# A minibinder against the rhodanese domain of a fission yeast sulfurtransferase

The surface covered by this minibinder was a broad stretch of loops, helices and strands, studded with aromatic and aliphatic side chains. It belonged to the rhodanese domain of the probable 3-mercaptopyruvate sulfurtransferase from Schizosaccharomyces pombe. All structures and binding outcomes described here were computed, and none was checked by experiment.

Target sequence: NAQKTVLLDATWYLPTDTKNGKKEYLESRLPGAQYFDIDEAKDHKNPLPHMLPPADEFASYVGKLGIDRNTNVIIYDRKGFFSSPRVFWTFKVFGHEHVFLFPNAFNAWKTEGLELET

Starting binder, 66 residues: MRSYKAKMSKDELQQLFVNAMLKSGVDRDEAEEYAEEFFNPDDDEEFEVEIIGDEQLEELRELLEQ

Here is the predicted structure of the unmutated complex.
Amino acid sequence: NAQKTVLLDATWYLPTDTKNGKKEYLESRLPGAQYFDIDEAKDHKNPLPHMLPPADEFASYVGKLGIDRNTNVIIYDRKGFFSSPRVFWTFKVFGHEHVFLFPNAFNAWKTEGLELET
Amino acid sequence: MRSYKAKMSKDELQQLFVNAMLKSGVDRDEAEEYAEEFFNPDDDEEFEVEIIGDEQLEELRELLEQ
Repeated sequence: NAQKTVLLDATWYLPTDTKNGKKEYLESRLPGAQYFDIDEAKDHKNPLPHMLPPADEFASYVGKLGIDRNTNVIIYDRKGFFSSPRVFWTFKVFGHEHVFLFPNAFNAWKTEGLELET
Repeated sequence: MRSYKAKMSKDELQQLFVNAMLKSGVDRDEAEEYAEEFFNPDDDEEFEVEIIGDEQLEELRELLEQ
């Protein structure tokens, strides 16, 4: 089976942080990386922030990123082991088994002098 | 692409999130509060966590350039 692979930038920072993950993604990213917005992929009907969305809304959200149940999903965040494990957990909760963490992908890419997409 | 596999619980994944915030200077009470929100609802299930190491960077590059 030829399986599609999608790379997700799951970078997120506290609201009090001066950094913004979506802004950093829009400025540069690993080639072809899609942004997974933790602040968008949530239960919008719950007053608590960051509660998981309903299963059908999650499926719709990731489907727009090119992800179906046979897609290999690789997740990084710019900090490494910060927000990406939470996004990993989200995929597991909804039964997506083809999900992988590559926590140091962004830093390793830069260290090797490889070109970021801008 | 090769991965390292470990079985981890939700609480163990949650602790990674807390630890990262502590390293960034976030107050422990605040970090734990955020982590509780981020990893809700409670789930006792263990997960196979698949982690790709830096030695696979060239394979990732080749994959992304196809």

Helices 1 and 2 of the binder lay over the target's Trp12, Phe81, Phe82, Pro85 and Trp89. Binder strand 2 made backbone hydrogen bonds with target Leu101, and helix 3 covered the area around target Trp109 and Leu114. Each mutant was built from, and compared with, the best design up to that point, called the working design.

## Mutant 1: E48M

Glu48, in binder strand 2, hydrogen-bonded through its backbone to target Lys92. Introducing E48M raised the predicted affinity, and the substitution was kept.

Met48 made the same bond and no new contact, while binder Glu37 drew away from target Met51. Neither observation explained the gain.

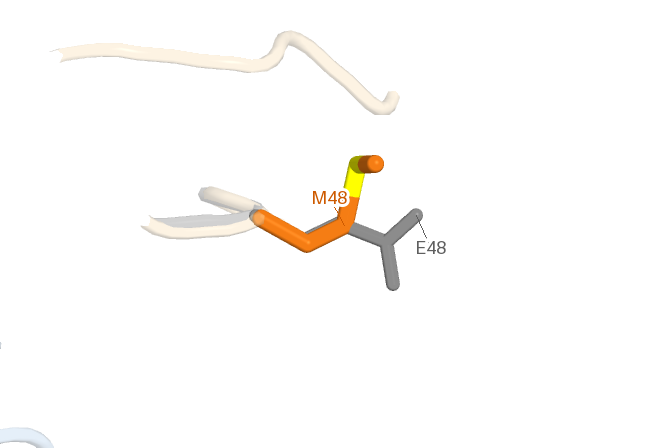
The E48M site, with no target residue near enough to draw; close-ups show the old side chain in gray, the new one in orange and any target residues in blue. The close-ups each come from a single predicted structure, whose polar contacts are dashed; some don't hold up in repeat predictions, and the text doesn't count them.

## Mutant 2: A20T and F47Y

Ala20, in binder helix 1, rested on target Phe82, and Phe47, in strand 2, lay against target Trp89 and Lys92. Swapping in A20T and F47Y left a much stronger predicted binder, and both were carried forward.

Thr20 retained the contact with target Phe82, reached Lys79 and hydrogen-bonded to the backbone of Phe81. Tyr47 kept its predecessor's partners, and binder Asp43 gained a hydrogen bond to target Trp89. Threonine offers both a methyl group and a hydroxyl, which plausibly suited an aromatic loop with accessible backbone, but its contribution could not be separated from that of the tyrosine.

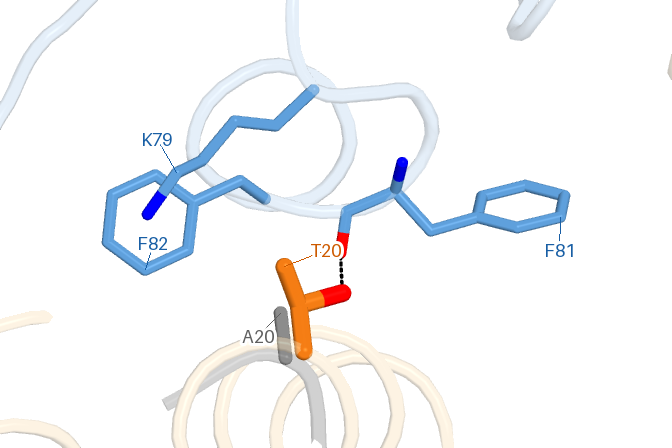
The A20T substitution beside target Lys79, Phe81 and Phe82.

## Mutant 3: P41S and E58F

Pro41, in a binder loop, only grazed target Leu52 and Trp89, and Glu58, in helix 3, had no lasting partner. With P41S and E58F, predicted binding came out stronger, and this mutant became the working design.

Ser41 settled against target Trp89, and Phe58 against target Glu112 and Leu114, although binder Leu60 lost touch with target Trp109. A more pliable loop, extra buried nonpolar surface or both may have helped.

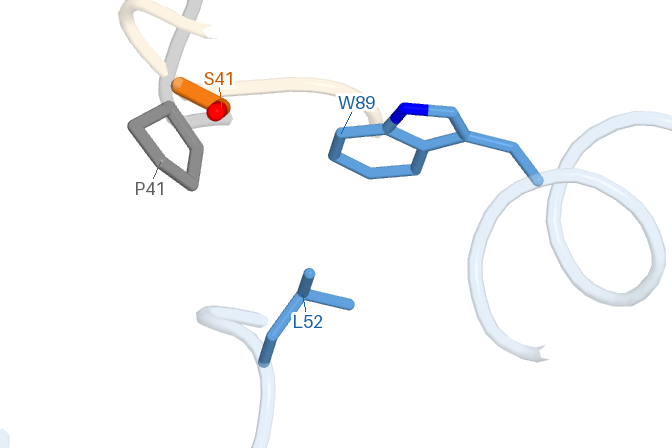
The P41S substitution with target Leu52 and Trp89.

## Mutant 4: S24Y and F38L

Ser24, in binder helix 1, brushed target Lys79. Phe38, in helix 2, sat among the target's Trp12, Ile38, His50, Ser83 and Arg86. When the binder was modified through S24Y and F38L, its predicted affinity held steady, and neither was adopted.

Tyr24 leaned on target Lys79. Leu38 gave up target Ile38 and Ser83 but kept the other partners, including a backbone hydrogen bond to Arg86. The smaller hydrophobic side chain apparently filled enough of the site.

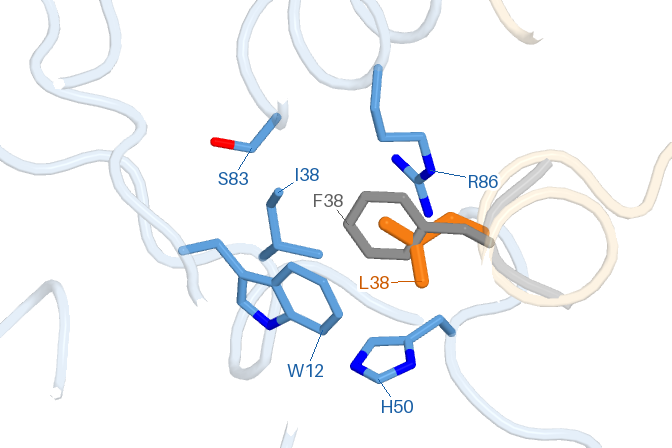
The F38L substitution among target Trp12, Ile38, His50, Ser83 and Arg86.

## Mutant 5: E45A and E50H

Glu45, in a binder loop, made no consistent contact. Glu50, in strand 2, lay on target Phe100 and paired its backbone with that of target Leu101. Introducing E45A and E50H left the computed affinity about the same, so the working design stood.

Ala45 remained out of contact, and His50 reproduced the glutamate's interactions. Strand pairing uses main-chain atoms, which probably made the exchange easy to accommodate.

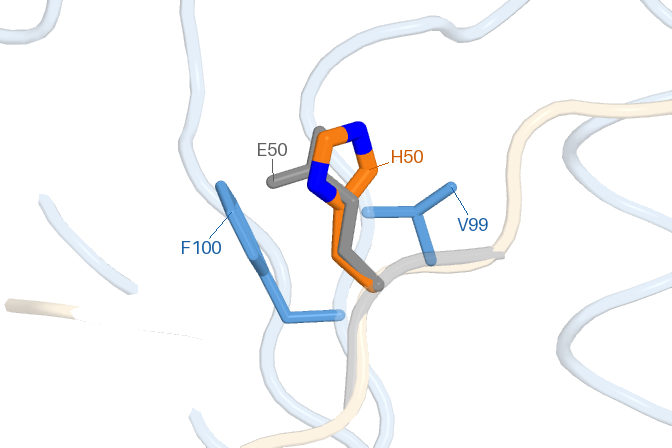
The E50H substitution beside target Val99 and Phe100.

## Mutant 6: F38L and E50D

Binder Phe38 occupied the site lined by target Trp12, His50 and Arg86, while binder Glu50 flanked target Phe100. Swapping in F38L and E50D gave an about equally good predicted binder, and the pair was set aside.

Leu38 again fell short of target Ile38 and Ser83, and Asp50 preserved the strand pairing. New contacts elsewhere, including a hydrogen bond from binder Ser24 to target Lys79, brought no evident benefit.

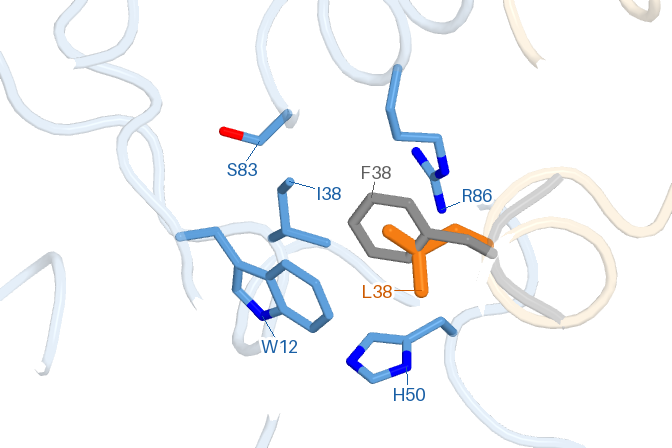
The F38L substitution in mutant 6, with target Trp12, Ile38, His50, Ser83 and Arg86.

## Mutant 7: E50D

On its own, E50D shortened the acidic strand 2 side chain that touched target Phe100. With this substitution, modelled binding came out about equal to that of the working design, which was retained.

Asp50 still met target Phe100 and bonded to the Leu101 backbone, suggesting that glutamate's extra methylene was dispensable.

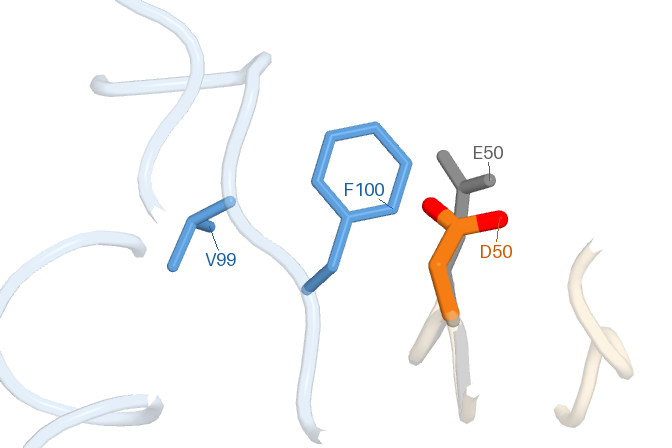
The E50D substitution next to target Val99 and Phe100.

## Mutant 8: F17L

Phe17, in binder helix 1, bridged target Trp12 and Phe82. Once the binder carried F17L, its predicted affinity fell, and phenylalanine stayed.

Leu17 reached only target Phe82, and binder Leu13 and Phe39 both lost contact with target Pro85. The longer, flat ring was probably needed to span the target's aromatic residues and support the neighboring packing.

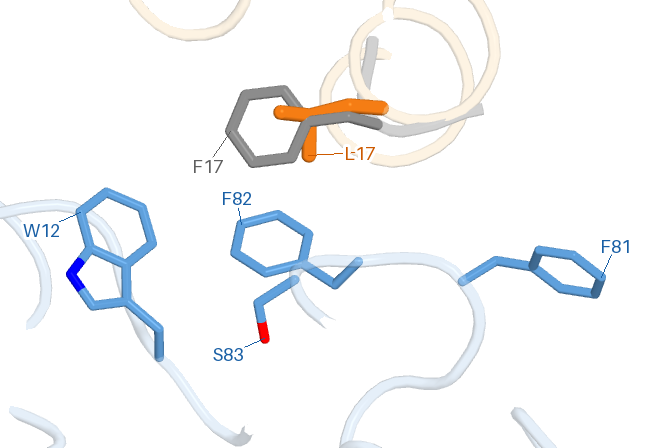
The F17L substitution with target Trp12, Phe81, Phe82 and Ser83.

## Mutant 9: S24Y

Binder Ser24, in glancing contact with target Lys79 from helix 1, was now replaced alone. Introducing S24Y kept the predicted affinity roughly level, and the working design was unchanged.

Tyr24 again lay against the lysine. Contact with such a flexible side chain, apparently at the rim of the interface, may have been worth little.

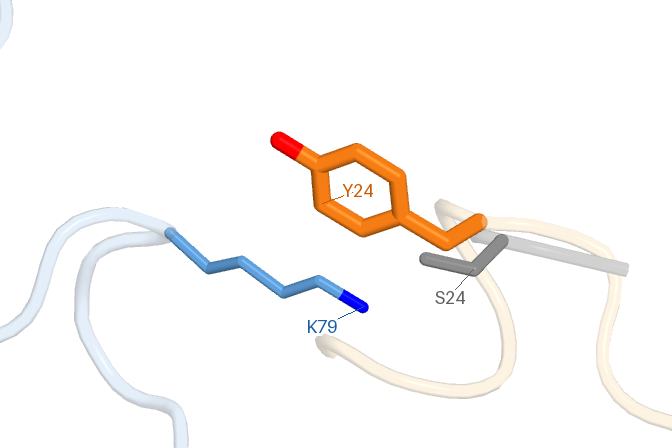
The S24Y substitution beside target Lys79.

## Mutant 10: F38L and M48E

Here the helix 2 phenylalanine beside target Trp12 and His50 became leucine, and binder Met48, whose backbone bonded to target Lys92, reverted to glutamate. Swapping in F38L and M48E left a binder predicted to be about as good, and neither was kept.

Leu38 held all the earlier partners except target Ser83, while Glu48 only skimmed target Phe88 and Lys92. The advantage of methionine in mutant 1 may therefore have depended on the surrounding sequence.

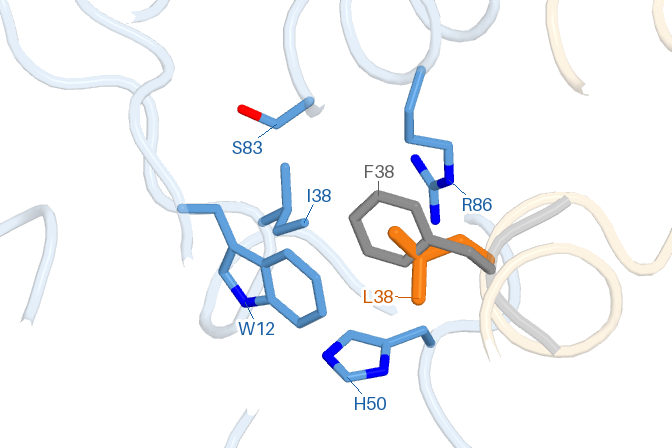
The F38L substitution in mutant 10, surrounded by target Trp12, Ile38, His50, Ser83 and Arg86.

## Mutant 11: R61I

Arg61, in binder helix 3, stretched over target Trp109 and Leu114. With R61I, predicted binding came out weaker than for the working design, so arginine remained.

Ile61 touched the same residues, but binder Leu57 and Phe58 both parted from target Leu114. A short, β-branched side chain may have seated the helix less well than arginine, which can lie along an indole ring.

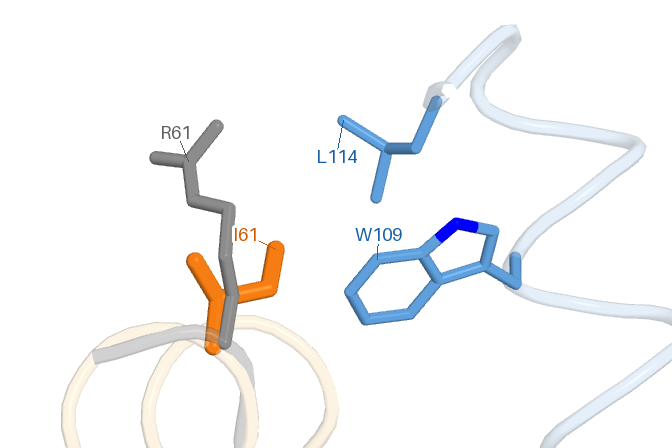
The R61I substitution against target Trp109 and Leu114.

## Mutant 12: K10M and E50K

Lys10, in binder helix 1, lay along target Trp89, and Glu50, in strand 2, adjoined target Phe100. When K10M and E50K were made together, the computed affinity fell sharply, and both were discarded.

Met10 still touched target Trp89, and Lys50 added a hydrogen bond to the backbone of target Glu97. However, binder Leu13, Phe39 and Met48 lost their respective contacts with target Pro85, Trp89 and Lys92. Since position 50 had accepted histidine and aspartate, a full positive charge there was a plausible cause, though K10M could not be excluded.

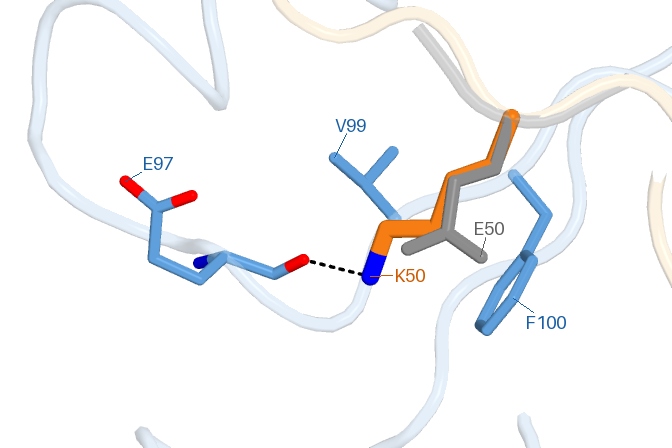
The E50K substitution with target Glu97, Val99 and Phe100.

## Mutant 13: L13V

Leu13, in binder helix 1, nestled against target Pro85 and Trp89. Introducing L13V greatly lowered the predicted affinity, and the mutant was dropped.

Val13 scarcely reached the proline. Binder Leu16 and Phe39 lost it too, and binder Thr20 lost its hydrogen bond to target Phe81. Valine, shorter and less suited to a helix, seemed to loosen the whole cluster.

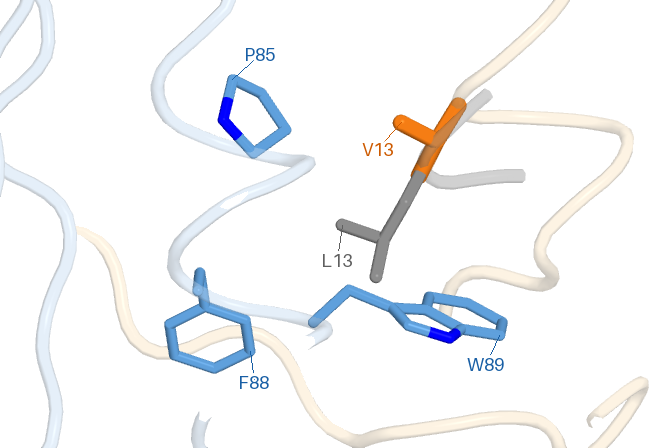
The L13V substitution near target Pro85, Phe88 and Trp89.

## Mutant 14: K10F and D54N

Binder Lys10 touched target Trp89, and Asp54, in helix 3, both pressed against and hydrogen-bonded to target Asn104. Swapping in K10F and D54N produced a comparable binder in the prediction, leaving the working design in place.

Phe10 and Asn54 preserved those interactions. An amide can hydrogen-bond to asparagine much as a carboxylate can, and neither original charge appeared essential, at least when both were removed together.

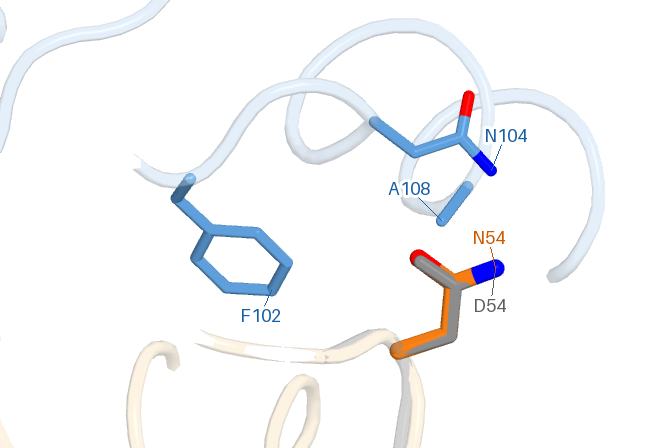
The D54N substitution with target Phe102, Asn104 and Ala108.

## Mutant 15: L13R

The helix 1 leucine that met target Pro85 and Trp89 was next exchanged for arginine. With L13R, modelled binding came out far weaker, and leucine was retained.

Arg13 touched target Trp89 but not Pro85. As with valine, binder Leu16 left the proline and binder Thr20 lost its bond to target Phe81. Length alone was evidently insufficient, and the site seemed to require a nonpolar side chain of leucine's shape.

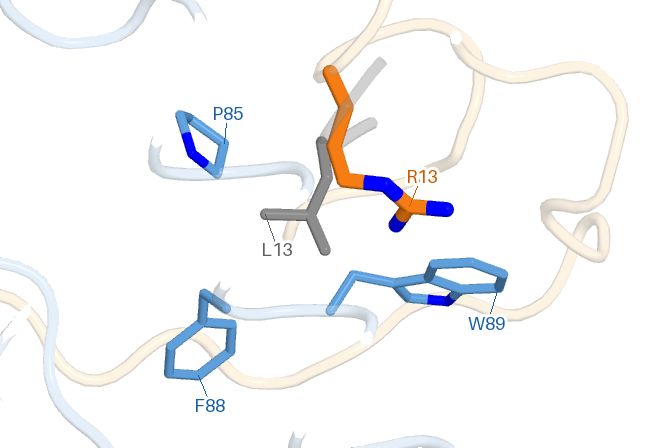
The L13R substitution near target Pro85, Phe88 and Trp89.

## Mutant 16: I52F and L64V

Ile52, in binder strand 2, fitted among target Ile74, Phe100 and Phe102 and paired with the Leu101 backbone. Leu64, in helix 3, covered target Leu7 and Trp109. After I52F and L64V were installed, the predicted affinity dropped steeply, and neither was carried forward.

The binder shifted on the target, and neither new residue found a stable contact. Crowding by phenylalanine, the shorter reach of valine or both could have dislodged it.

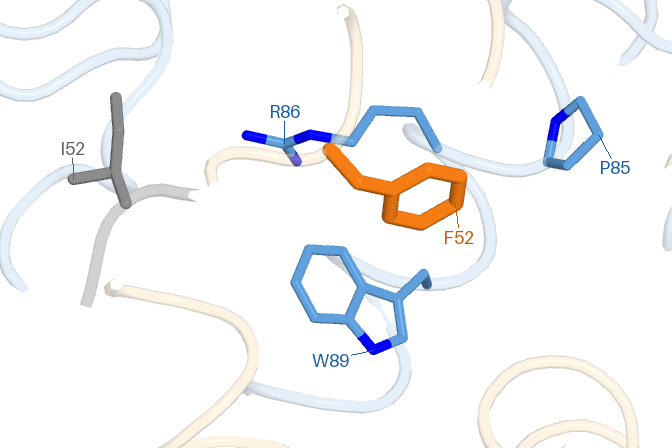
The I52F substitution, with the old binder laid onto the new pose and target Pro85, Arg86 and Trp89 drawn.

## Mutant 17: M21Y and D54S

Met21, in binder helix 1, touched target Leu14 and Phe82, while Asp54, in helix 3, engaged target Asn104. Introducing M21Y and D54S lowered the expected affinity, and the working design stood.

Tyr21 kept the methionine's partners, but binder Phe17 lost target Trp12 and binder Phe38 lost target Ser83. Ser54 still hydrogen-bonded to target Asn104 without resting against it. The rigid ring may have disturbed its neighbors, or serine may have been too small.

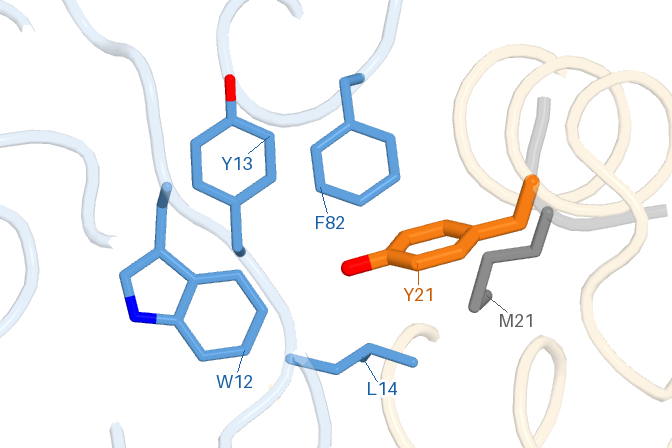
The M21Y substitution with target Trp12, Tyr13, Leu14 and Phe82.

## The resulting design

The best design overall was mutant 3, which carried A20T, P41S, F47Y, E48M and E58F. It was predicted to bind far better than the starting binder, with a confidently modelled interface.

Final sequence: MRSYKAKMSKDELQQLFVNTMLKSGVDRDEAEEYAEEFFNSDDDEEYMVEIIGDEQLFELRELLEQ

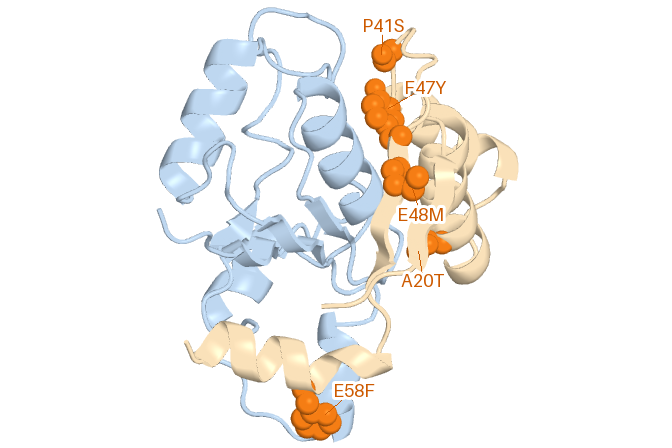
The whole final complex, with the target in pale blue, the binder in pale orange and side chains that differ from the start as orange spheres.

## What the target wanted from a binder

In binder helix 1, the predictions favored leucine at position 13 against target Pro85 and Trp89, and phenylalanine at 17 across target Trp12 and Phe82. In helix 3 they favored the long arginine at 61 over target Trp109. Binder Ile52 and Leu64, changed only together, were best left on their hydrophobic patches. The largest predicted gain came from a small hydrogen-bonding threonine at 20 combined with tyrosine at 47. Serine at 41 with phenylalanine at 58 added more, while the case for methionine at 48 was less certain.

Other binder positions were more permissive, some of them only tested in pairs: 38 accepted phenylalanine or leucine, 24 serine or tyrosine, 50 glutamate, aspartate or histidine, 10 lysine or phenylalanine, and 54 aspartate or asparagine. The predictions disfavored a shorter or charged residue at 13, leucine at 17, isoleucine at 61, and the combinations K10M with E50K, I52F with L64V, and M21Y with D54S. Each of these also cost contacts at unchanged positions, so the favored side chains were those that fitted their own site while leaving the rest of the binder seated.